# Fitting a minibinder to a winged helix-turn-helix regulator

The target is a winged helix-turn-helix transcriptional regulator from Micrococcales, or possibly one domain of it.

Target sequence: MVQLAESDGPTAFDAFSAMCPSQSVLRDLTGRWVPLVMIALDDGSTRFGEIHRRIGGSNERMIAQTLRMLEVDGFVERAMDEGRPAYRLTEGGRQVTARYRDLIEALYSHLAVQDTGSEMTRGSAESSSQQVGHPGSVKHPARSRR

Starting minibinder, 70 residues: MTALELAQAVRANFNPDDPDTESDLNDIIIMMADGEDDDEMTEALLEIMLESTNEDIRAEGEERLAELRA

Backbone model:
């Protein structure tokens, strides 16, 4: 019987509802290359080849399909520039991209914490499975496995 | 401008000294291949795909053309 937040009329969006278009657009935005394509555009890349080369591990088909999906959803537009396609973010695309930059920053912070949690300083004396009671306590500095 | 006209415009601006013009053409080819919905547009796209310097695109074009004409 919760009426105010989730069924507040046809203009209210609810990403938890399968009947709301926001759910399908949100699914599209979770595409594998979407954040990186949008960030590349925001950084000033406008050509398909440049975007593809910048994103390691991608291939042309995946990047092209990502751009088409973003065009359909209204986050990217294409225009002709000197006889060739040029891509850019729409205003809505720029707003979403700003959130992706925040997400990537949080991801980097999270990964840095996981790296410092490594126990790579346990030597052979502590021996994998033995966990020998130590004559002294050894302080493991947070550390780098990268 | 139709997707075919766009592909033709990109092909007309092809510059072998600029590898990005090849990539731009491949981008448009993929768009047409994923979105085609009539035989004339599909056949025109397949003819353009056969001219691509990308081996995978050419092979896809040959396969699809054989299927269209079977």
């Amino acid at each position: 019987m919760v009426q105010l937040a989730e069924s507040d009329g046809p203009t209210a969006f609810d990403a938890f509802s399968a009947m709301c278009p926001s759910q399908s657009v949100l699914r599209d935005l979770t595409g594998r290359w979407v954040p990186l394509v949008m960030i590349a555009l925001d950084d000033g890349s406008t050509r398909f080849g440049e975007i593809h080369r910048r994103i390691g591990g991608s291939n042309e088909r995946m990047i092209a399909q990502t751009l088409r999906m973003l065009e359909v959803d209204g986050f990217v537009e294409r225009a002709m520039d000197e006889g060739r396609p040029a891509y850019r973010l729409t205003e809505g695309g720029r707003q979403v991209t700003a959130r992706y930059r925040d997400l990537i920053e949080a991801l980097y912070s999270h990964l840095a914490v996981q790296d410092t949690g490594s126990e790579m300083t346990r030597g052979s004396a502590e021996s994998s499975s033995q966990q020998v009671g130590h004559p002294g306590s050894v302080k493991h500095p947070a550390r780098s496995r990268r | 401008m139709t997707a075919l006209e766009l592909a033709q415009a990109v092909r007309a601006n092809f510059n072998p000294d600029d590898p990005d013009t090849e990539s731009d053409l491949n981008d448009i080819i993929i768009m047409m291949a994923d979105g085609e919905d009539d035989d004339e547009m599909t056949e025109a796209l397949l003819e353009i795909m056969l001219e691509s310097t990308n081996e995978d695109i050419r092979a896809e074009g040959e396969e699809r053309l054989a299927e269209l004409r079977a």

The target's site spans a helical face, including Phe48, Arg53, Glu60, Arg61, Ala64 and Arg68, and a wing of strands and a loop, running from Arg78 to Tyr87. The starting binder meets it mainly through helix 2. All structures and outcomes here are computed predictions, not measurements.

Each candidate is made from, and compared with, the best design so far, called the incumbent. Substituted residues belong to the binder, and the partners they contact belong to the target.

## Helix 2 and its surroundings

Problem 1. Ala9 grazes Met80 and Gly83, while Met31 rests against Arg68 and Arg78. Are Ala9→Val and Met31→Phe tolerated without loss of affinity?

Solution. No, predicted affinity falls, and the starting design stays. No reliable placement emerges. A rigid ring may fit poorly where methionine can flex, but either substitution could be responsible.

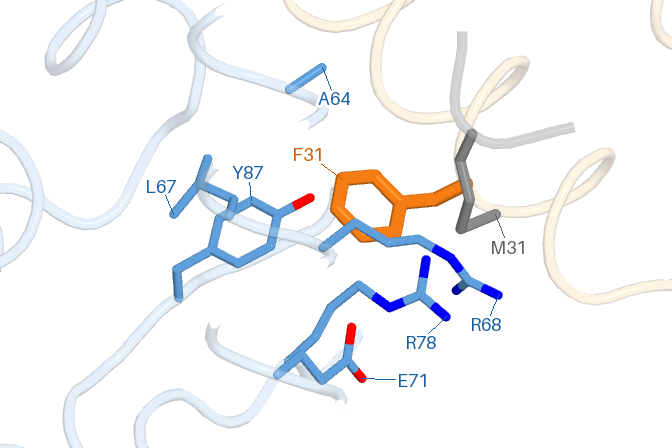
Met31→Phe near target Arg68, Arg78 and Tyr87, with the old side chain gray, the new one orange and target residues blue. Here and below, any dashes link polar atoms that lie close in one sampled model; some don't hold up in repeat predictions, and the text doesn't count them.

Problem 2. Thr21 touches Arg84. Asp27 lies against Phe48, hydrogen-bonds to Tyr87 and forms a salt bridge with Arg68. Do Thr21→Val and Asp27→Glu make the association less stable?

Solution. No, the modelled association becomes more stable, making this the incumbent. Glu27 keeps Phe48 and Tyr87 but releases Arg68, and Val21 only brushes Arg84. The binder shifts, losing helix 1 contacts with the wing while its Glu36 and Asp38 pair with Arg68 and Arg78, which may explain the gain.

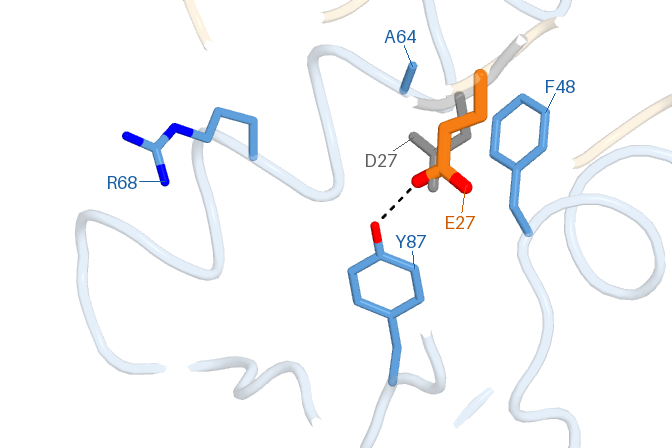
Asp27→Glu beside target Phe48, Arg68 and Tyr87.

Problem 3. Asp24 pairs with Arg84, Glu27 meets Phe48 and Tyr87, and Asp38 pairs with Arg78. Is complex formation favored or disfavored by Asp24→Glu, Glu27→His and Asp38→Leu?

Solution. Favored in the prediction, so all three carry forward. Glu24 keeps Arg84 and reaches Arg47, His27 touches Phe48 and Ala64 while hydrogen-bonding to Tyr87, and Leu38 has no lasting partner. A polar ring plausibly suits this aromatic patch, though its contribution is not isolated.

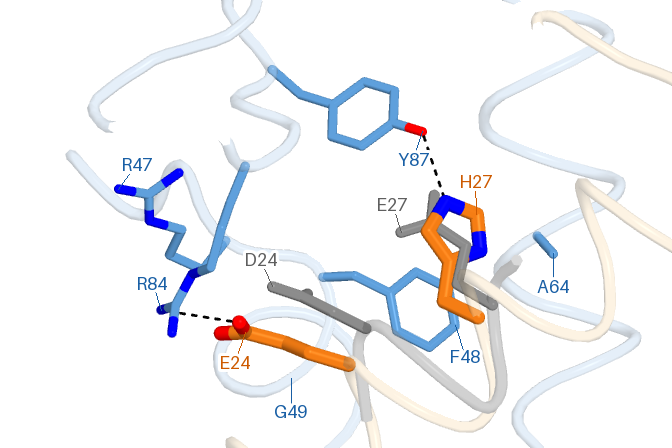
Glu27→His and Asp24→Glu among target Arg47, Phe48, Arg84 and Tyr87.

Problem 4. Ile30 nestles against Glu60, Arg61 and Ala64, and Glu36 pairs with Arg68. Are Ile30→Val and Glu36→Leu worth making?

Solution. Probably not: binding is predicted to fall sharply, and the incumbent stays. The binder's position becomes uncertain, perhaps because valine fills less space and leucine cannot form a salt bridge.

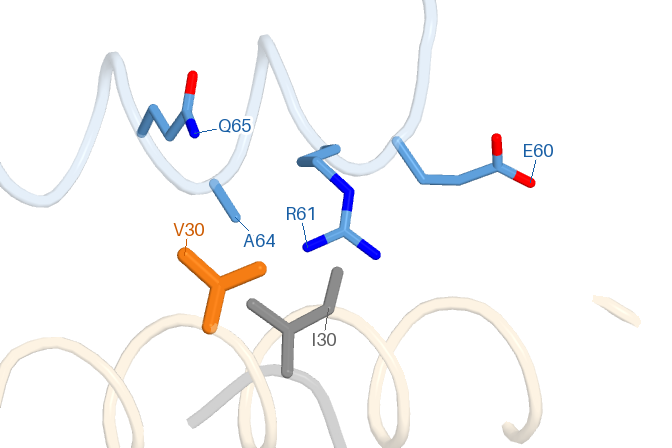
Ile30→Val beside target Glu60, Arg61 and Ala64.

## Helices 2 and 3 around the wing

Problem 5. Asp34 pairs with Arg61 and Glu36 with Arg68, while Ala44 skims the wing. Can the binder take Asp34→Ser, Glu36→Trp and Ala44→Phe without losing affinity?

Solution. No, much of the predicted affinity is lost, with no dependable docking. Removing acids that face arginines could account for this, as could crowding the wing with phenylalanine.

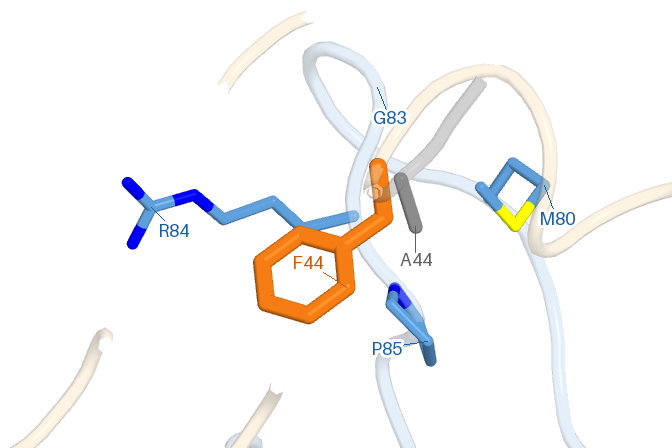
Ala44→Phe near target Met80, Gly83, Arg84 and Pro85.

Problem 6. His27 hydrogen-bonds to Tyr87, Glu40 pairs with Arg78, and Glu47 lies along Gly83 and Arg84. Do His27→Phe, Glu40→Trp and Glu47→Met destabilize the association?

Solution. Yes, the computed association is far less stable. Phe27 touches Tyr87 without a hydrogen bond, Trp40 covers Arg78, Met80 and Pro85 without a salt bridge, and Met47 retains only Gly83. Added nonpolar contact apparently fails to replace the polar interactions.

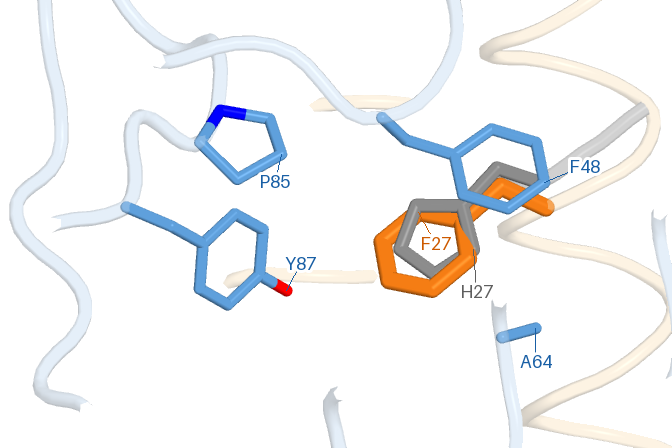
His27→Phe beside target Phe48, Ala64 and Tyr87.

Problem 7. Met41 sits against Met80 and Pro85, and Glu47 against Gly83 and Arg84. Do Met41→Val and Glu47→Leu favor or disfavor the complex?

Solution. They strongly disfavor it in the model, leaving its geometry unresolved. Valine may be too short to reach the wing's nonpolar patch, and leucine removes a negative charge near Arg84.

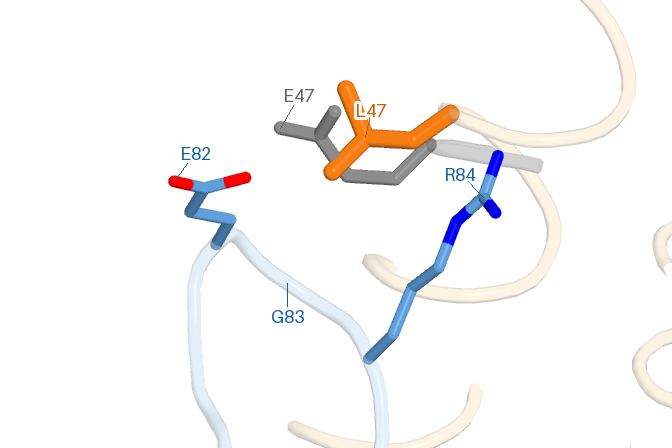
Glu47→Leu near target Glu82, Gly83 and Arg84.

## The two ends of helix 2

Problem 8. Asp20 touches Gly49 and pairs with Arg53, while Glu24 touches Arg47 and pairs with Arg84. Would Asp20→Glu and Glu24→Pro pay off?

Solution. Probably not: a large drop in binding is predicted, and no arrangement is convincing. Proline removes an acid and lacks the backbone hydrogen that helices rely on, so it is a likely cause, although the longer Glu20 may contribute.

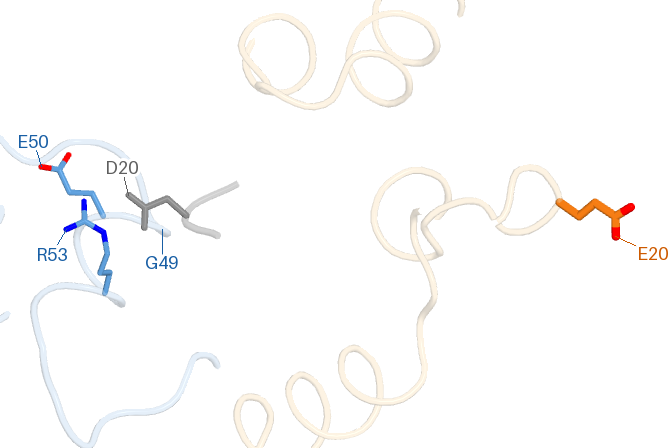
Asp20→Glu, overlaid on the incumbent's pose, near target Gly49, Glu50 and Arg53.

Problem 9. Glu24 contacts Arg47 and Arg84, and Asp34 pairs with Arg61. Are Glu24→Asp and Asp34→Glu tolerated?

Solution. Yes, and predicted affinity even improves, giving a new incumbent. Asp24 keeps the Arg84 salt bridge and hydrogen-bonds to the backbone of Phe48 and Gly49, while Glu34 switches to Arg68. Charge is unchanged, so the gain probably comes from better-matched reach at one or both positions.

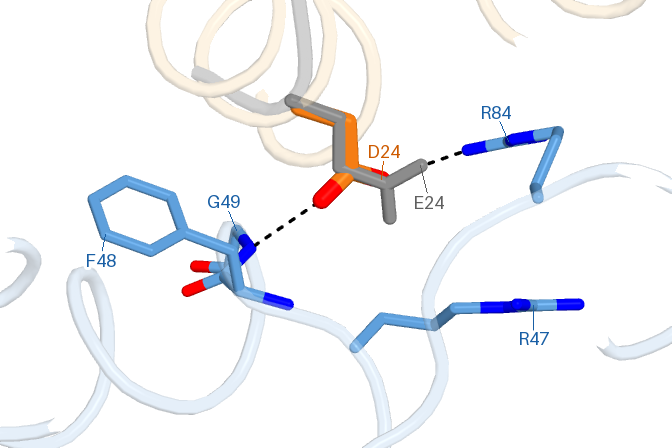
Glu24→Asp beside target Phe48, Gly49 and Arg84.

Problem 10. His27 meets Phe48 and Tyr87, and Glu36, in the loop after helix 2, pairs with Arg68. Do His27→Glu and Glu36→Asp make the association less stable?

Solution. Yes, far less stable in the prediction. Both positions keep their partners, so the local contacts do not explain it. Elsewhere, binder Asp37 approaches the like-charged Glu71, and binder Ser23 loses its hydrogen bond to Glu60, either of which may matter.

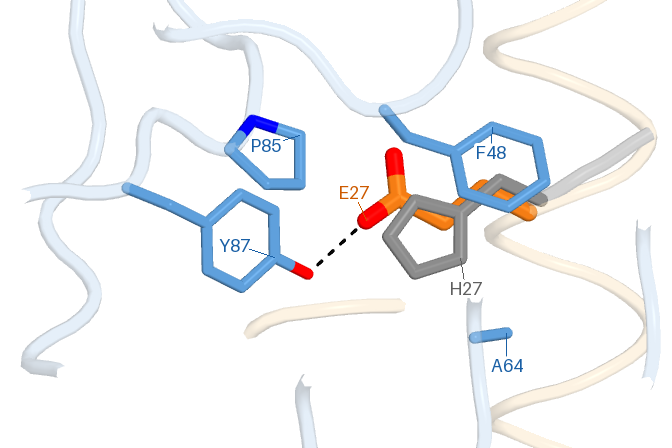
His27→Glu among target Phe48, Pro85 and Tyr87.

## The center of the interface and its rim

Problem 11. Leu6 in helix 1 has no regular partner, Met31 leans on Arg78, and Glu47 touches Gly83 and Arg84. Is complex formation favored or disfavored by Leu6→Tyr, Met31→Leu and Glu47→Asn?

Solution. Heavily disfavored, as modelled, and the binder cannot be placed with confidence. Branched leucine may fit less well than methionine, but the three effects cannot be separated.

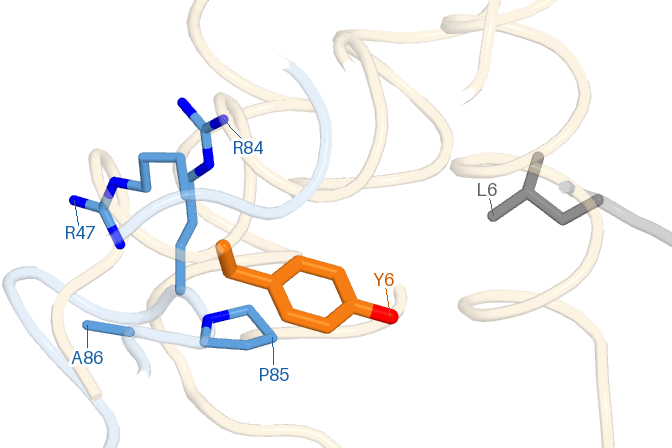
Leu6→Tyr, overlaid on the incumbent's pose, near target Arg47, Arg84 and Pro85.

Problem 12. His27 rests against Phe48 and Tyr87, and Met31 against Arg78. Are His27→Glu and Met31→Leu worthwhile?

Solution. Probably not: expected binding drops steeply, again without a trustworthy structure. Leu31 is shared with the previous candidate, which strengthens the suspicion against it without proving it.

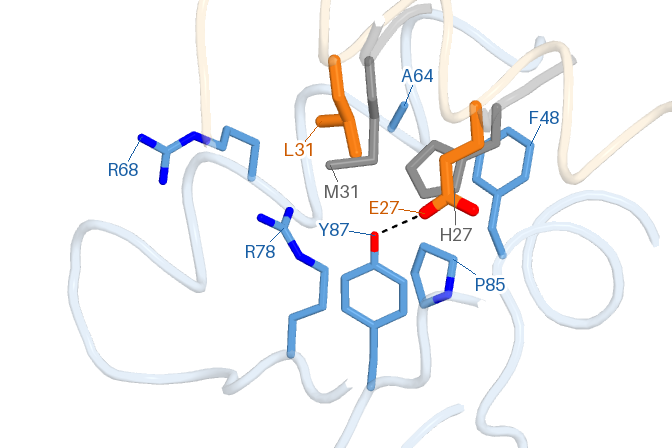
His27→Glu and Met31→Leu among target Phe48, Arg78 and Tyr87.

Problem 13. Asn15, in a loop, makes no consistent contact, Glu36 pairs with Arg68, and Glu47 touches the wing tip. Does affinity hold up under Asn15→Asp, Glu36→Asp and Glu47→Asn?

Solution. No, predicted affinity declines. Asp15 stays free, Asp36 pairs with Arg68 and Arg78, and Asn47 adds a hydrogen bond to the Gly83 backbone. These contacts do not explain a loss, though binder Ser23 does slip off Phe48.

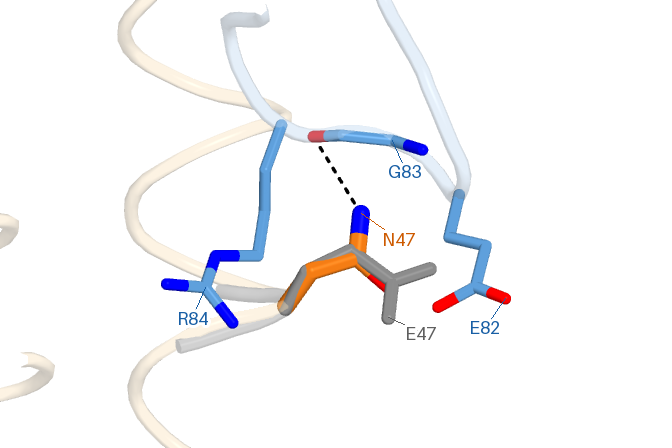
Glu47→Asn beside target Glu82, Gly83 and Arg84.

Problem 14. Asp24 holds the backbone of Phe48 and Gly49 and pairs with Arg84, which Glu47 also touches. Do Asp24→Glu and Glu47→Arg weaken the association?

Solution. Yes, greatly, according to the model. Glu24 keeps its salt bridge but loses the backbone hydrogen bonds. The binder's new arginine still touches Gly83 and Arg84, putting positive charges together. Both changes plausibly hurt.

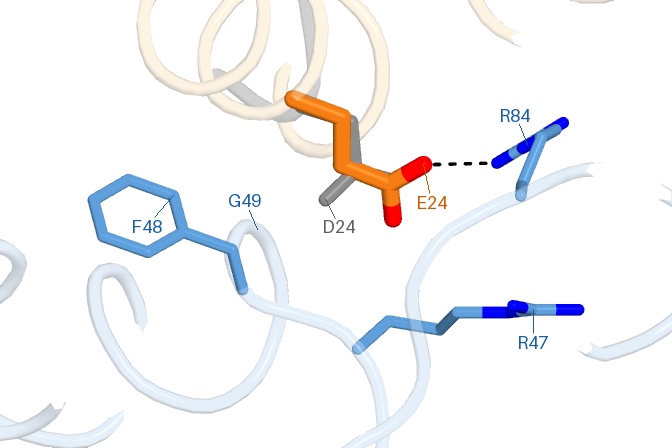
Asp24→Glu near target Arg47, Phe48, Gly49 and Arg84.

Problem 15. Asp20 pairs with Arg53, and Glu34 with Arg68. Do Asp20→Phe and Glu34→Gln favor or disfavor the complex?

Solution. They are predicted to disfavor it severely, and no clear binding mode appears. Neutralizing these acids probably loosens both ends of helix 2.

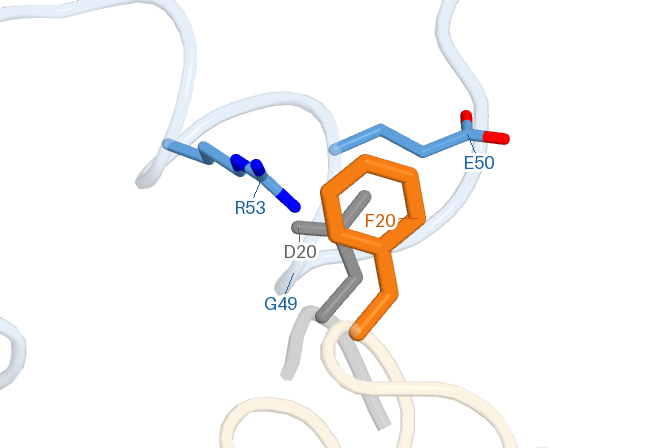
Asp20→Phe near target Gly49, Glu50 and Arg53.

Problem 16. His27 meets Phe48 and Tyr87, while Ile30 meets Glu60, Arg61 and Ala64. Are His27→Glu and Ile30→Met worth adopting?

Solution. Not for binding: little change is expected, and the incumbent stays. Glu27 reproduces histidine's contacts, including the hydrogen bond, and Met30 trades Arg61 for Phe48. The losses in candidates 10 and 12 may therefore stem from Asp36 and Leu31, unless Met30 compensates for Glu27 here.

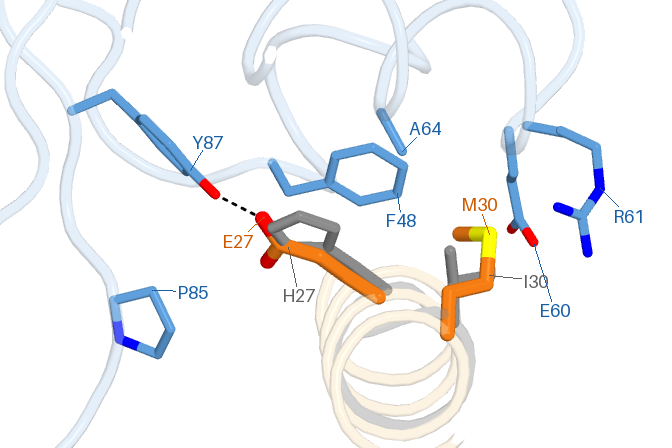
Ile30→Met and His27→Glu among target Phe48, Glu60, Ala64 and Tyr87.

Problem 17. Glu36 pairs with Arg68, and Glu47 lies along Gly83 and Arg84. Are Glu36→Tyr and Glu47→Ser tolerated without loss of affinity?

Solution. No, the predicted loss is large. Tyr36 rests on Arg78 instead, Ser47 reaches only Gly83, and binder Asp37 loses its salt bridge to Arg78. Poorer charge pairing is the likely cause.

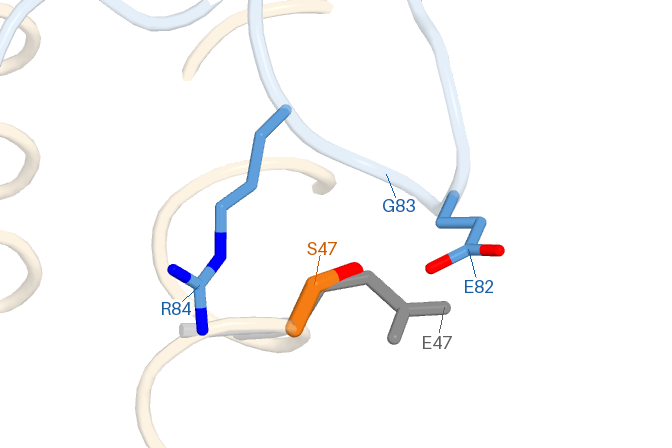
Glu47→Ser beside target Glu82, Gly83 and Arg84.

## The whole interface

Candidate 9 is the best overall, with a confidently modelled interface and far better predicted binding than the start. Its net substitutions are Thr21→Val, Asp27→His, Asp34→Glu and Asp38→Leu.

Final sequence: MTALELAQAVRANFNPDDPDVESDLNHIIIMMAEGEDLDEMTEALLEIMLESTNEDIRAEGEERLAELRA

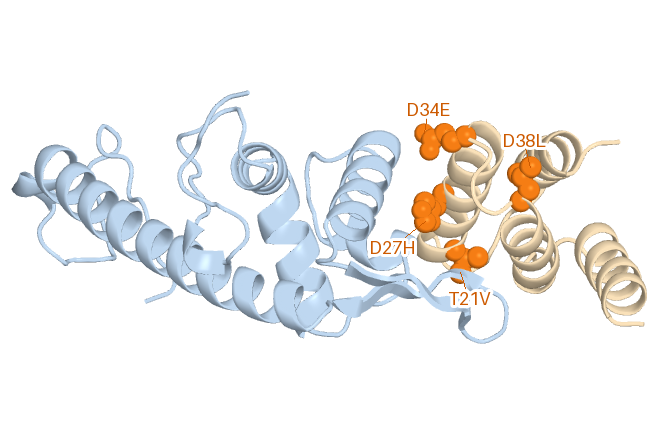
The final complex, with the target pale blue, the binder pale orange and side chains that differ from the start as orange spheres.

Every candidate combines substitutions, so preferences at single positions remain inferences. Above all, the predictions favor binder acids that reach the target's arginines: Asp20 for Arg53, Asp24 and Glu51 for Arg84, Glu34 and Glu36 for Arg68, and Asp37 and Glu40 for Arg78. Length seems to matter too, with the short Asp24 able to engage the target's backbone.

At the center, they favor a residue at binder position 27 that can both lie against Phe48 and hydrogen-bond to Tyr87, as histidine and glutamate do. Binder Ser23 and Asn26 supply hydrogen bonds to Glu60. Nonpolar contact comes from isoleucine or methionine at position 30 against the helical face, and from flexible Met31 and Met41 against the wing, where binder Glu47 and Ile48 also meet the tip.

The predictions discourage exchanging interface acids for neutral or positive residues, putting proline in helix 2, or shrinking positions 30 and 41 to valine. Binder Asp38 is an exception among the acids, since it is replaced in an improved candidate. By contrast, every candidate that replaces binder Met31, Glu36 or Glu47 is predicted to bind less well, even when new contacts appear.